Mutating a minibinder against a bAvd-like domain

The binder covers a largely helical face of a bAvd-like domain-containing protein from the Parcubacteria group, where aliphatic and aromatic side chains lie among charged ones. It has 75 residues and meets this face mainly with its second helix. All structures here are models, and every change in binding comes from prediction, not experiment.

Target sequence: MVQLNFHNQMPLMPPPQSPVIIQKLVAIYKLWHDFLPHFSKTSRYTLGIKIDNLFIETTEFIFTASRLSRDQKLPFLQKASAKLDLLKFFMQIAWEIKSLDNKKYIILSEQLNEIGRMLGGWQKQFLK

Starting binder: SDELEAKLEAIIAKASKDIESYQKQIDEIEARQKAAGSSDGAEDKELYKLMVELAKVHKDLRVDVYKEVQADKAQ

Folding the sequences together gives this model.
């Protein structure tokens, strides 16, 4: 039986494109940059730097995957997903220790979850 | 601490090098587009522009942290 995916998008071939994912990550990163000054100085230099590095690493792995041939992309997409999961975890920690209030946390986490769904969709093209 | 300061200097230097590298790729793509009268490479150019934007924001954050660390030492 042929499965039709007519209500969401074109046939399976057009996954979320890397420019769209990177564009969204850069936008989220800029928003987070506006929130970081509200961290205590101690948290900013420890947790804040950790979160900042994870944004950069996630985006760099996605960029690397975009540059590689089809058969080389999956390991870097998997690394990006792992870094994104850590980013979400440390973002939650920042909320739990009150470095982010509820509103700031919800805004960031919802957008990171969307990135996760897009990245997952992209990876599906390489999982057989 | 002095070790944090050194780490920040290295991060800032790397970001500056990355910006330069990505901008060089953008310039090369633009030169090829002009010579060929085409839009070939437009998606790649947009990706490099996004990476420049990312690296600039990252650099600015670390420069701000670096200045705070230096100001604390001066007290």
């Amino acid at each position: 039986m042929v499965q039709l995916n007519f209500h969401n998008q074109m046939p399976l071939m057009p996954p979320p494109q890397s420019p769209v994912i990177i564009q969204k990550l850069v936008a989220i990163y800029k928003l987070w940059h506006d929130f970081l000054p509200h961290f205590s100085k101690t948290s900013r230099y420890t947790l804040g730097i950790k979160i900042d590095n994870l944004f950069i690493e996630t985006t760099e792995f996605i960029f690397t995957a975009s540059r590689l041939s089809r058969d080389q992309k999956l390991p870097f997409l998997q690394k990006a997903s792992a870094k994104l999961d850590l980013l979400k975890f440390f973002m939650q920690i920042a909320w739990e220790i009150k470095s982010l209030d509820n509103k700031k946390y919800i805004i960031l986490s919802e957008q990171l979850n969307e990135i996760g769904r897009m990245l997952g969709g992209w990876q599906k093209q390489f999982l057989k | 601490s002095d070790e944090l300061e050194a780490k920040l200097e290295a991060i800032i230097a790397k970001a500056s090098k990355d910006i330069e590298s990505y901008q060089k790729q953008i310039d090369e793509i633009e030169a090829r587009q002009k010579a060929a009268g085409s839009s070939d490479g437009a998606e790649d150019k947009e990706l490099y522009k996004l990476m420049v934007e990312l690296a600039k924001v990252h650099k600015d954050l670390r420069v701000d942290v670096y200045k705070e660390v230096q100001a604390d030492k001066a007290q």

Each round mutates the template, meaning the best design so far, which is initially the starting binder. Mutations always refer to binder residues.

Round 1 tries p.Tyr48Phe, which scores about level with the template. The ring still rests on target Phe63 and now also meets Arg67, so the hydroxyl seems dispensable here. The template keeps its tyrosine.

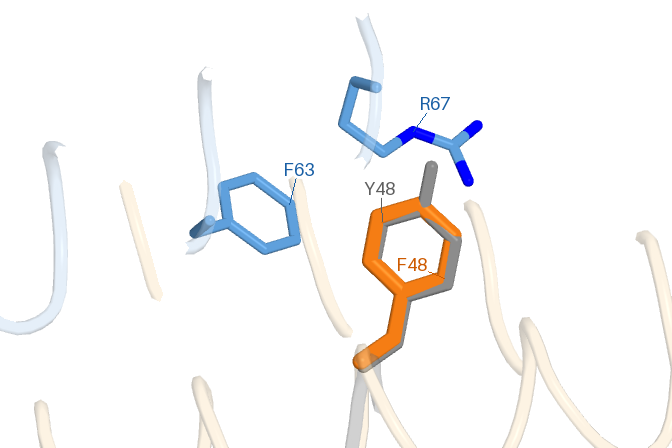
Binder p.Tyr48Phe beside target Phe63 and Arg67, with the old binder overlaid on the new pose, the old side chain gray, the new one orange and target residues blue. Each close-up shows one of several predicted models, with close polar atoms joined by dashes; only those that persist from model to model count as bonds in the text.

In round 2, p.Leu47Phe + p.Glu53Met + p.Leu54Met gives a far poorer predicted binder. The mutations alter two leucines seated on hydrophobic target surface and remove a salt bridge to target Lys30. The variant has no reliable placement, and the three effects cannot be separated.

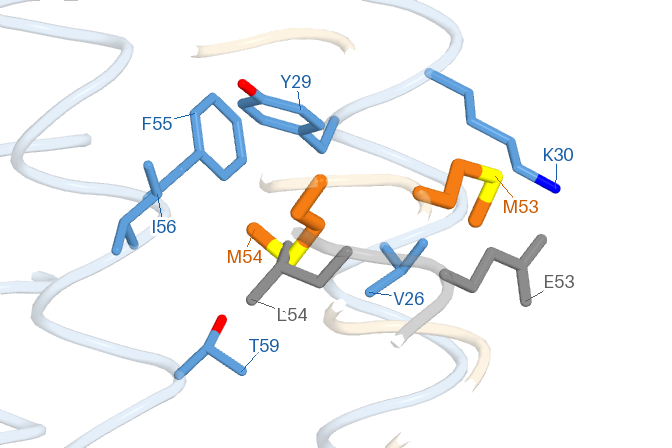
Binder p.Glu53Met and p.Leu54Met with target Val26, Tyr29, Lys30, Ile56 and Thr59.

Round 3 introduces p.His58Arg and scores above the template. The histidine hydrogen-bonded to target Tyr29 and Asp52. Arginine keeps the packing against target Tyr29 and Ile56, forms a salt bridge with Asp52 and takes over a hydrogen bond to Asn53 from binder Arg62. A long, positive side chain plausibly suits this spot, where a greasy surface adjoins an acid. This variant becomes the template.

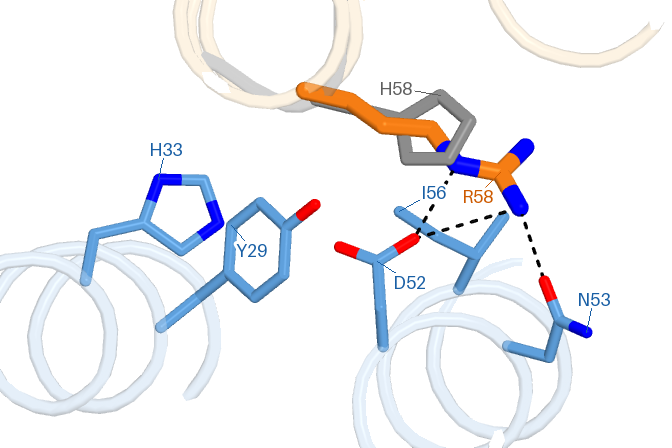
Binder p.His58Arg among target Tyr29, Asp52, Asn53 and Ile56.

Round 4, p.Leu8Lys + p.Leu47Val + p.Glu68Asn, scores far below the template and yields no dependable pose. Binder Leu8 only grazed target Ile49, Leu47 lay against target Pro19 and Phe63, and Glu68 paired with target Lys41 and Arg44. Any of these changes could contribute.

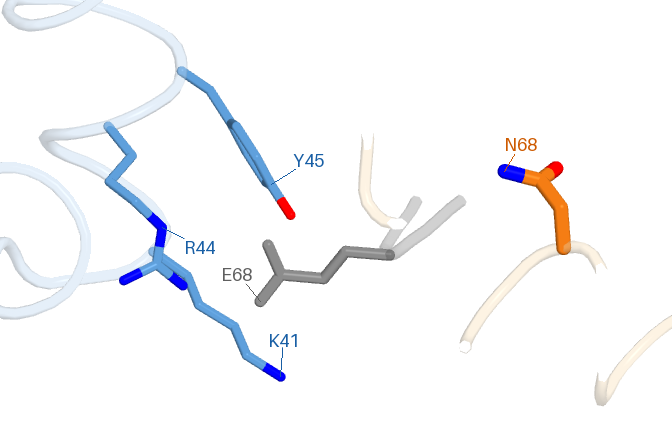
Binder p.Glu68Asn near target Lys41, Arg44 and Tyr45, overlaid on the earlier design's pose.

With p.Leu54Phe, round 5 produces a much poorer predicted binder. Phenylalanine touches the same target residues as leucine in the middle of the interface: Val26, Tyr29, Ile56 and Thr59. However, binder Arg58 loses its links to target Asp52 and Asn53, which suggests that the ring fits only by disturbing its neighbors.

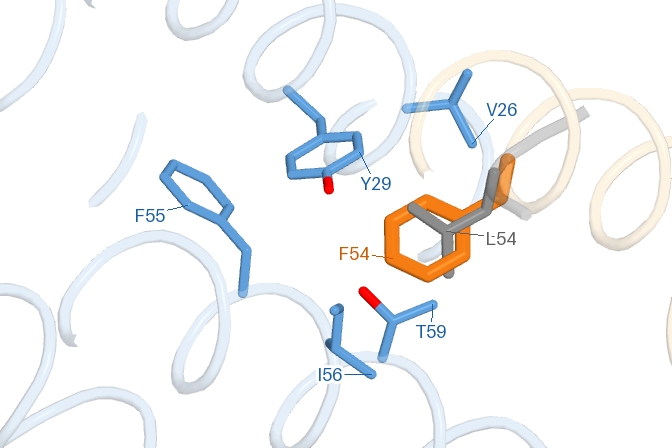
Binder p.Leu54Phe amid target Val26, Tyr29, Ile56 and Thr59.

Round 6 tests p.Leu54Tyr, and it scores far below the template. The hydroxyl adds hydrogen bonds to target Thr59 and the backbone of Phe55 and Ile56, while binder Arg58 leaves target Asp52 and Asn53 for Glu60. The new bonds apparently cannot compensate for an oversized ring.

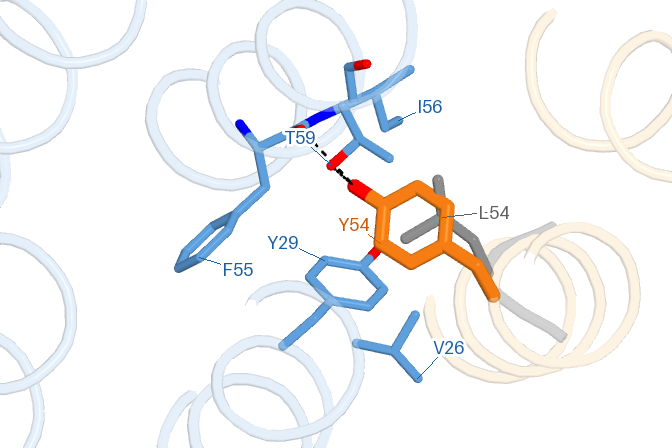
Binder p.Leu54Tyr with target Val26, Tyr29, Phe55, Ile56 and Thr59.

The p.Leu54Val variant of round 7 is a far poorer predicted binder. Valine reaches only target Val26, and binder Arg58 again loses its salt bridge to target Asp52. Since both larger and smaller residues fare badly, this pocket seems to select for leucine's size and shape.

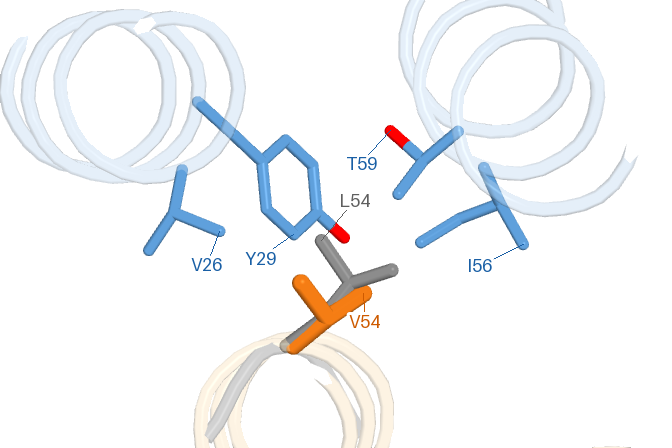
Binder p.Leu54Val facing target Val26, Tyr29, Ile56 and Thr59.

Round 8 takes p.Leu47Phe alone, which scores far below the template. The ring retains target Pro19 and Phe63 and adds Ser18, Ile22 and Ser66. The contacts do not explain the drop, though crowding is possible. This mutation may have been enough to undermine round 2.

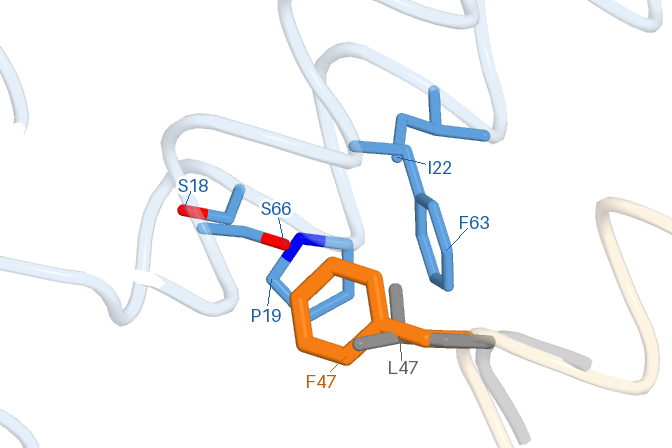
Binder p.Leu47Phe with target Ser18, Pro19, Ile22, Phe63 and Ser66.

In round 9, p.Leu50His makes a poorer predicted binder. Leucine covered target Pro19, Ile22 and Gln23, whereas histidine loses Pro19. A polar ring is probably a less suitable cover for this mostly nonpolar patch.

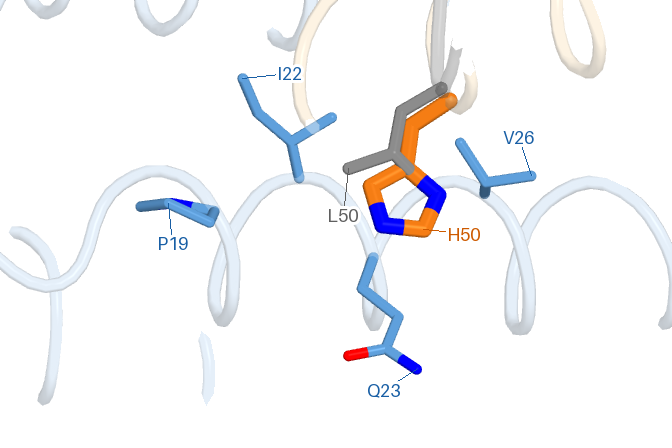
Binder p.Leu50His near target Pro19, Ile22, Gln23 and Val26.

Round 10 combines p.Tyr48Ile + p.Glu53Phe + p.Val57Glu and scores far below the template. Ile48 keeps target Phe63 but loses Arg67, and Phe53 adds packing on target Tyr29 while giving up the Lys30 salt bridge. Glu57 touches only target Tyr29, where valine also met Lys30 and His33. Binder Asp44 loses its salt bridge to target Arg67 as well. No single loss can be assigned the blame.

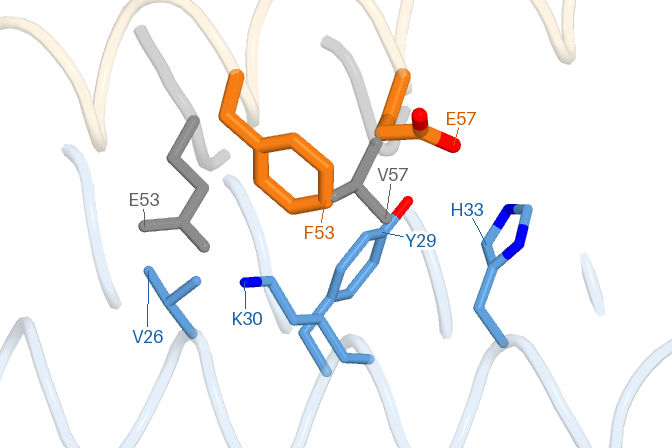
Binder p.Glu53Phe and p.Val57Glu beside target Val26, Tyr29, Lys30 and His33.

Round 11 brings p.Asp44Tyr, a much poorer predicted binder. Aspartate formed a salt bridge with target Arg67, and without it the model finds no convincing pose. The lost charge, the added bulk or both may be responsible.

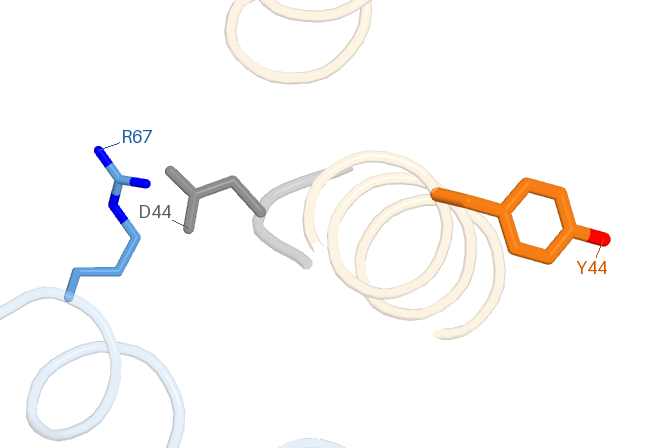
Binder p.Asp44Tyr and target Arg67, overlaid on the earlier design's pose.

For round 12, p.Tyr22Lys + p.Leu54Lys + p.Arg62Lys scores far below the template. Binder Tyr22 lay on target Phe63, and Arg62 engaged target Gly48, Ile49 and Asp52. A charge in the Leu54 pocket is a likely liability, but that mutation is not isolated and the variant's placement is uncertain.

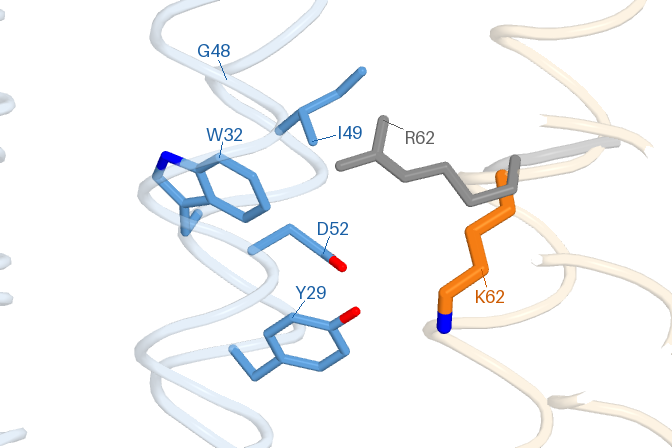
Binder p.Arg62Lys near target Gly48, Ile49 and Asp52, overlaid on the earlier design's pose.

Round 13 tries p.Glu53Tyr, giving a far poorer predicted binder. Tyrosine still lies against target Val26 and Lys30, but a hydrogen bond replaces the salt bridge to the lysine. A neutral partner seems an inadequate substitute for the acid.

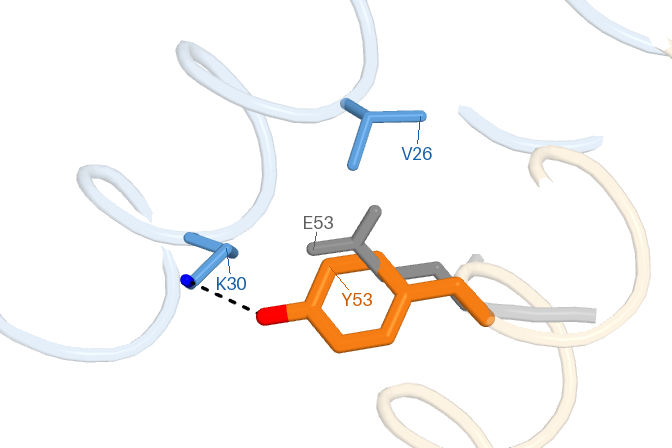
Binder p.Glu53Tyr with target Val26 and Lys30.

In round 14, p.Asp18Ser + p.Arg58Gln + p.Leu61Trp scores far below the template. Serine removes an acid close to target Glu60, which should ease repulsion. Glutamine, though, cannot form a salt bridge with target Asp52, and tryptophan adds bulk where leucine met target His33 and Leu36. With no trustworthy pose, the cause stays open.

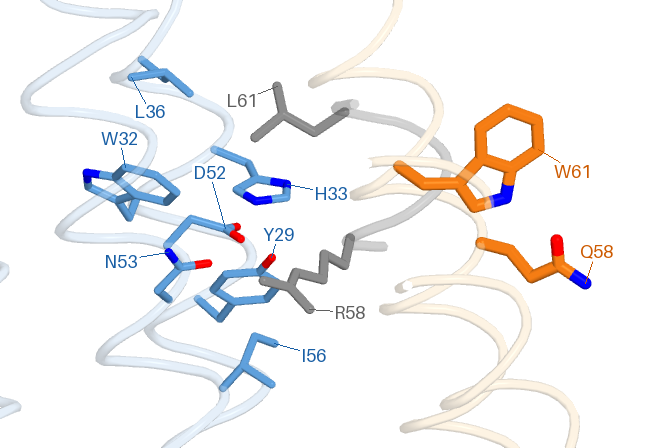
Binder p.Arg58Gln and p.Leu61Trp near target Tyr29, His33, Leu36 and Asp52, overlaid on the earlier design's pose.

Round 15 tests p.Glu53Ile, a poorer predicted binder, though by less than the tyrosine variant. Isoleucine keeps target Val26 and loses Lys30 altogether. Every replacement tried here removes the negative charge, which supports a role for the salt bridge.

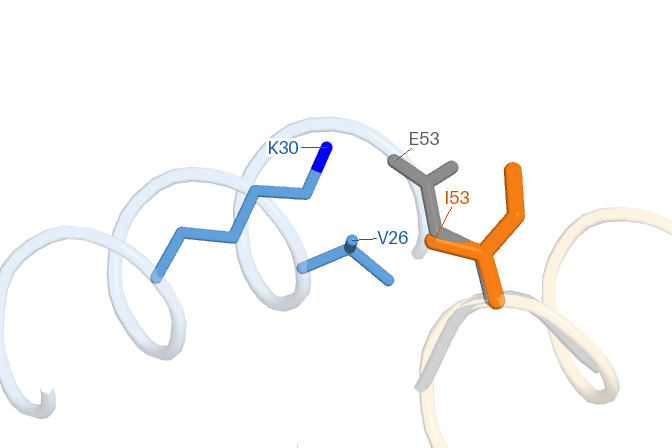
Binder p.Glu53Ile with target Val26 and Lys30.

Round 16, p.Arg58Lys + p.Arg62Tyr + p.Glu68Asp, scores above the template. Lys58 stays against target Tyr29 and Ile56 without arginine's polar links. Tyr62 packs against target Ile49 and Asp52, hydrogen-bonding to the latter in place of a salt bridge. Asp68 merely brushes target Arg44, giving up glutamate's bonds to Lys41, Arg44 and Tyr45. The tyrosine ring may cover this surface better, but no mutation can be credited alone. Those salt bridges are dispensable in this combination, and all three mutations enter the template.

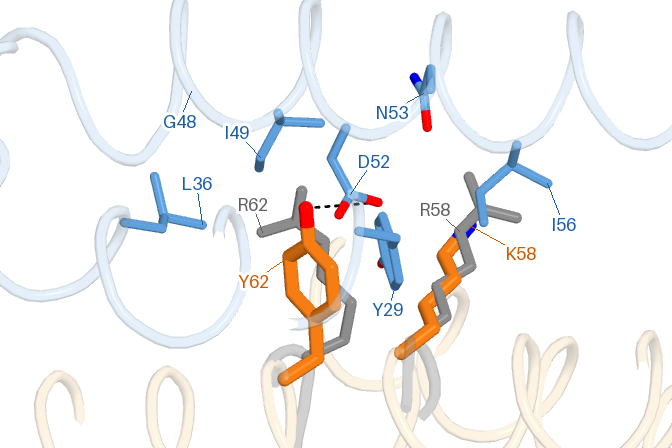
Binder p.Arg58Lys and p.Arg62Tyr with target Tyr29, Ile49, Asp52, Asn53 and Ile56.

In round 17, p.Asp68Leu yields a better predicted binder. Where aspartate hardly reached the target, leucine settles against its Pro37 and Arg44. Binder Leu61 also gains target Pro37, and binder Glu43 gains target Pro16. The proline ring and arginine's aliphatic stem probably offer a nonpolar ledge despite the nearby charge. Leu68 is carried forward.

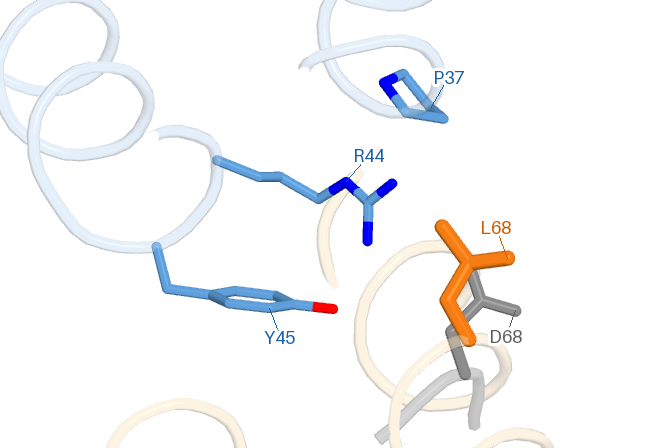
Binder p.Asp68Leu beside target Pro37, Arg44 and Tyr45.

Round 18 applies p.Leu4Glu + p.Val65Thr + p.Leu68Ser and scores far below the template. Glu4 loses target Tyr45, Thr65 still touches it, and Ser68 makes no lasting contact. Binder Leu61 also parts from target Pro37. Together these polar replacements seem to loosen this end of the interface, though their shares are unknown.

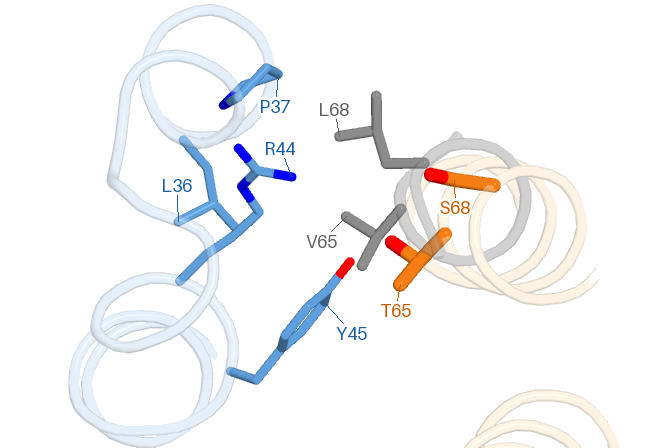
Binder p.Val65Thr and p.Leu68Ser near target Leu36, Pro37, Arg44 and Tyr45.

The best design overall is that of round 17, which differs from the start by p.His58Lys + p.Arg62Tyr + p.Glu68Leu. It is a far better predicted binder than the starting design, and its interface is modelled with confidence.

Final binder: SDELEAKLEAIIAKASKDIESYQKQIDEIEARQKAAGSSDGAEDKELYKLMVELAKVKKDLYVDVYKLVQADKAQ

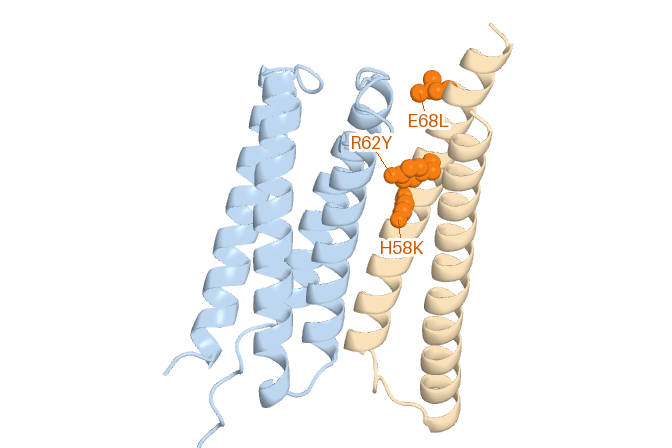
The final complex, with the target pale blue, the binder pale orange and the side chains that differ from the start as orange spheres.

The predictions favor a helix that lays closely fitting hydrophobic side chains along this target. Binder Leu54 suits the pocket of target Val26, Tyr29, Ile56 and Thr59, while binder Leu47 and Leu50 cover the patch around target Pro19. Binder Met51, Val57 and Leu61 continue the stripe, although none was tested alone. Position 48 accepts tyrosine or phenylalanine against target Phe63.

At the edges, the models favor acids at binder positions 44 and 53, facing target Arg67 and Lys30. They also favor a long basic residue at 58 over target Tyr29 and Ile56, with lysine supported only alongside Tyr62 and a change at 68. Leucine is preferred to aspartate at 68, against target Pro37 and Arg44. The changes they disfavor are aromatic rings at binder 47 or 54, a smaller residue at 54, histidine at 50, neutral replacements for those two acids, and making positions 4, 65 and 68 polar together.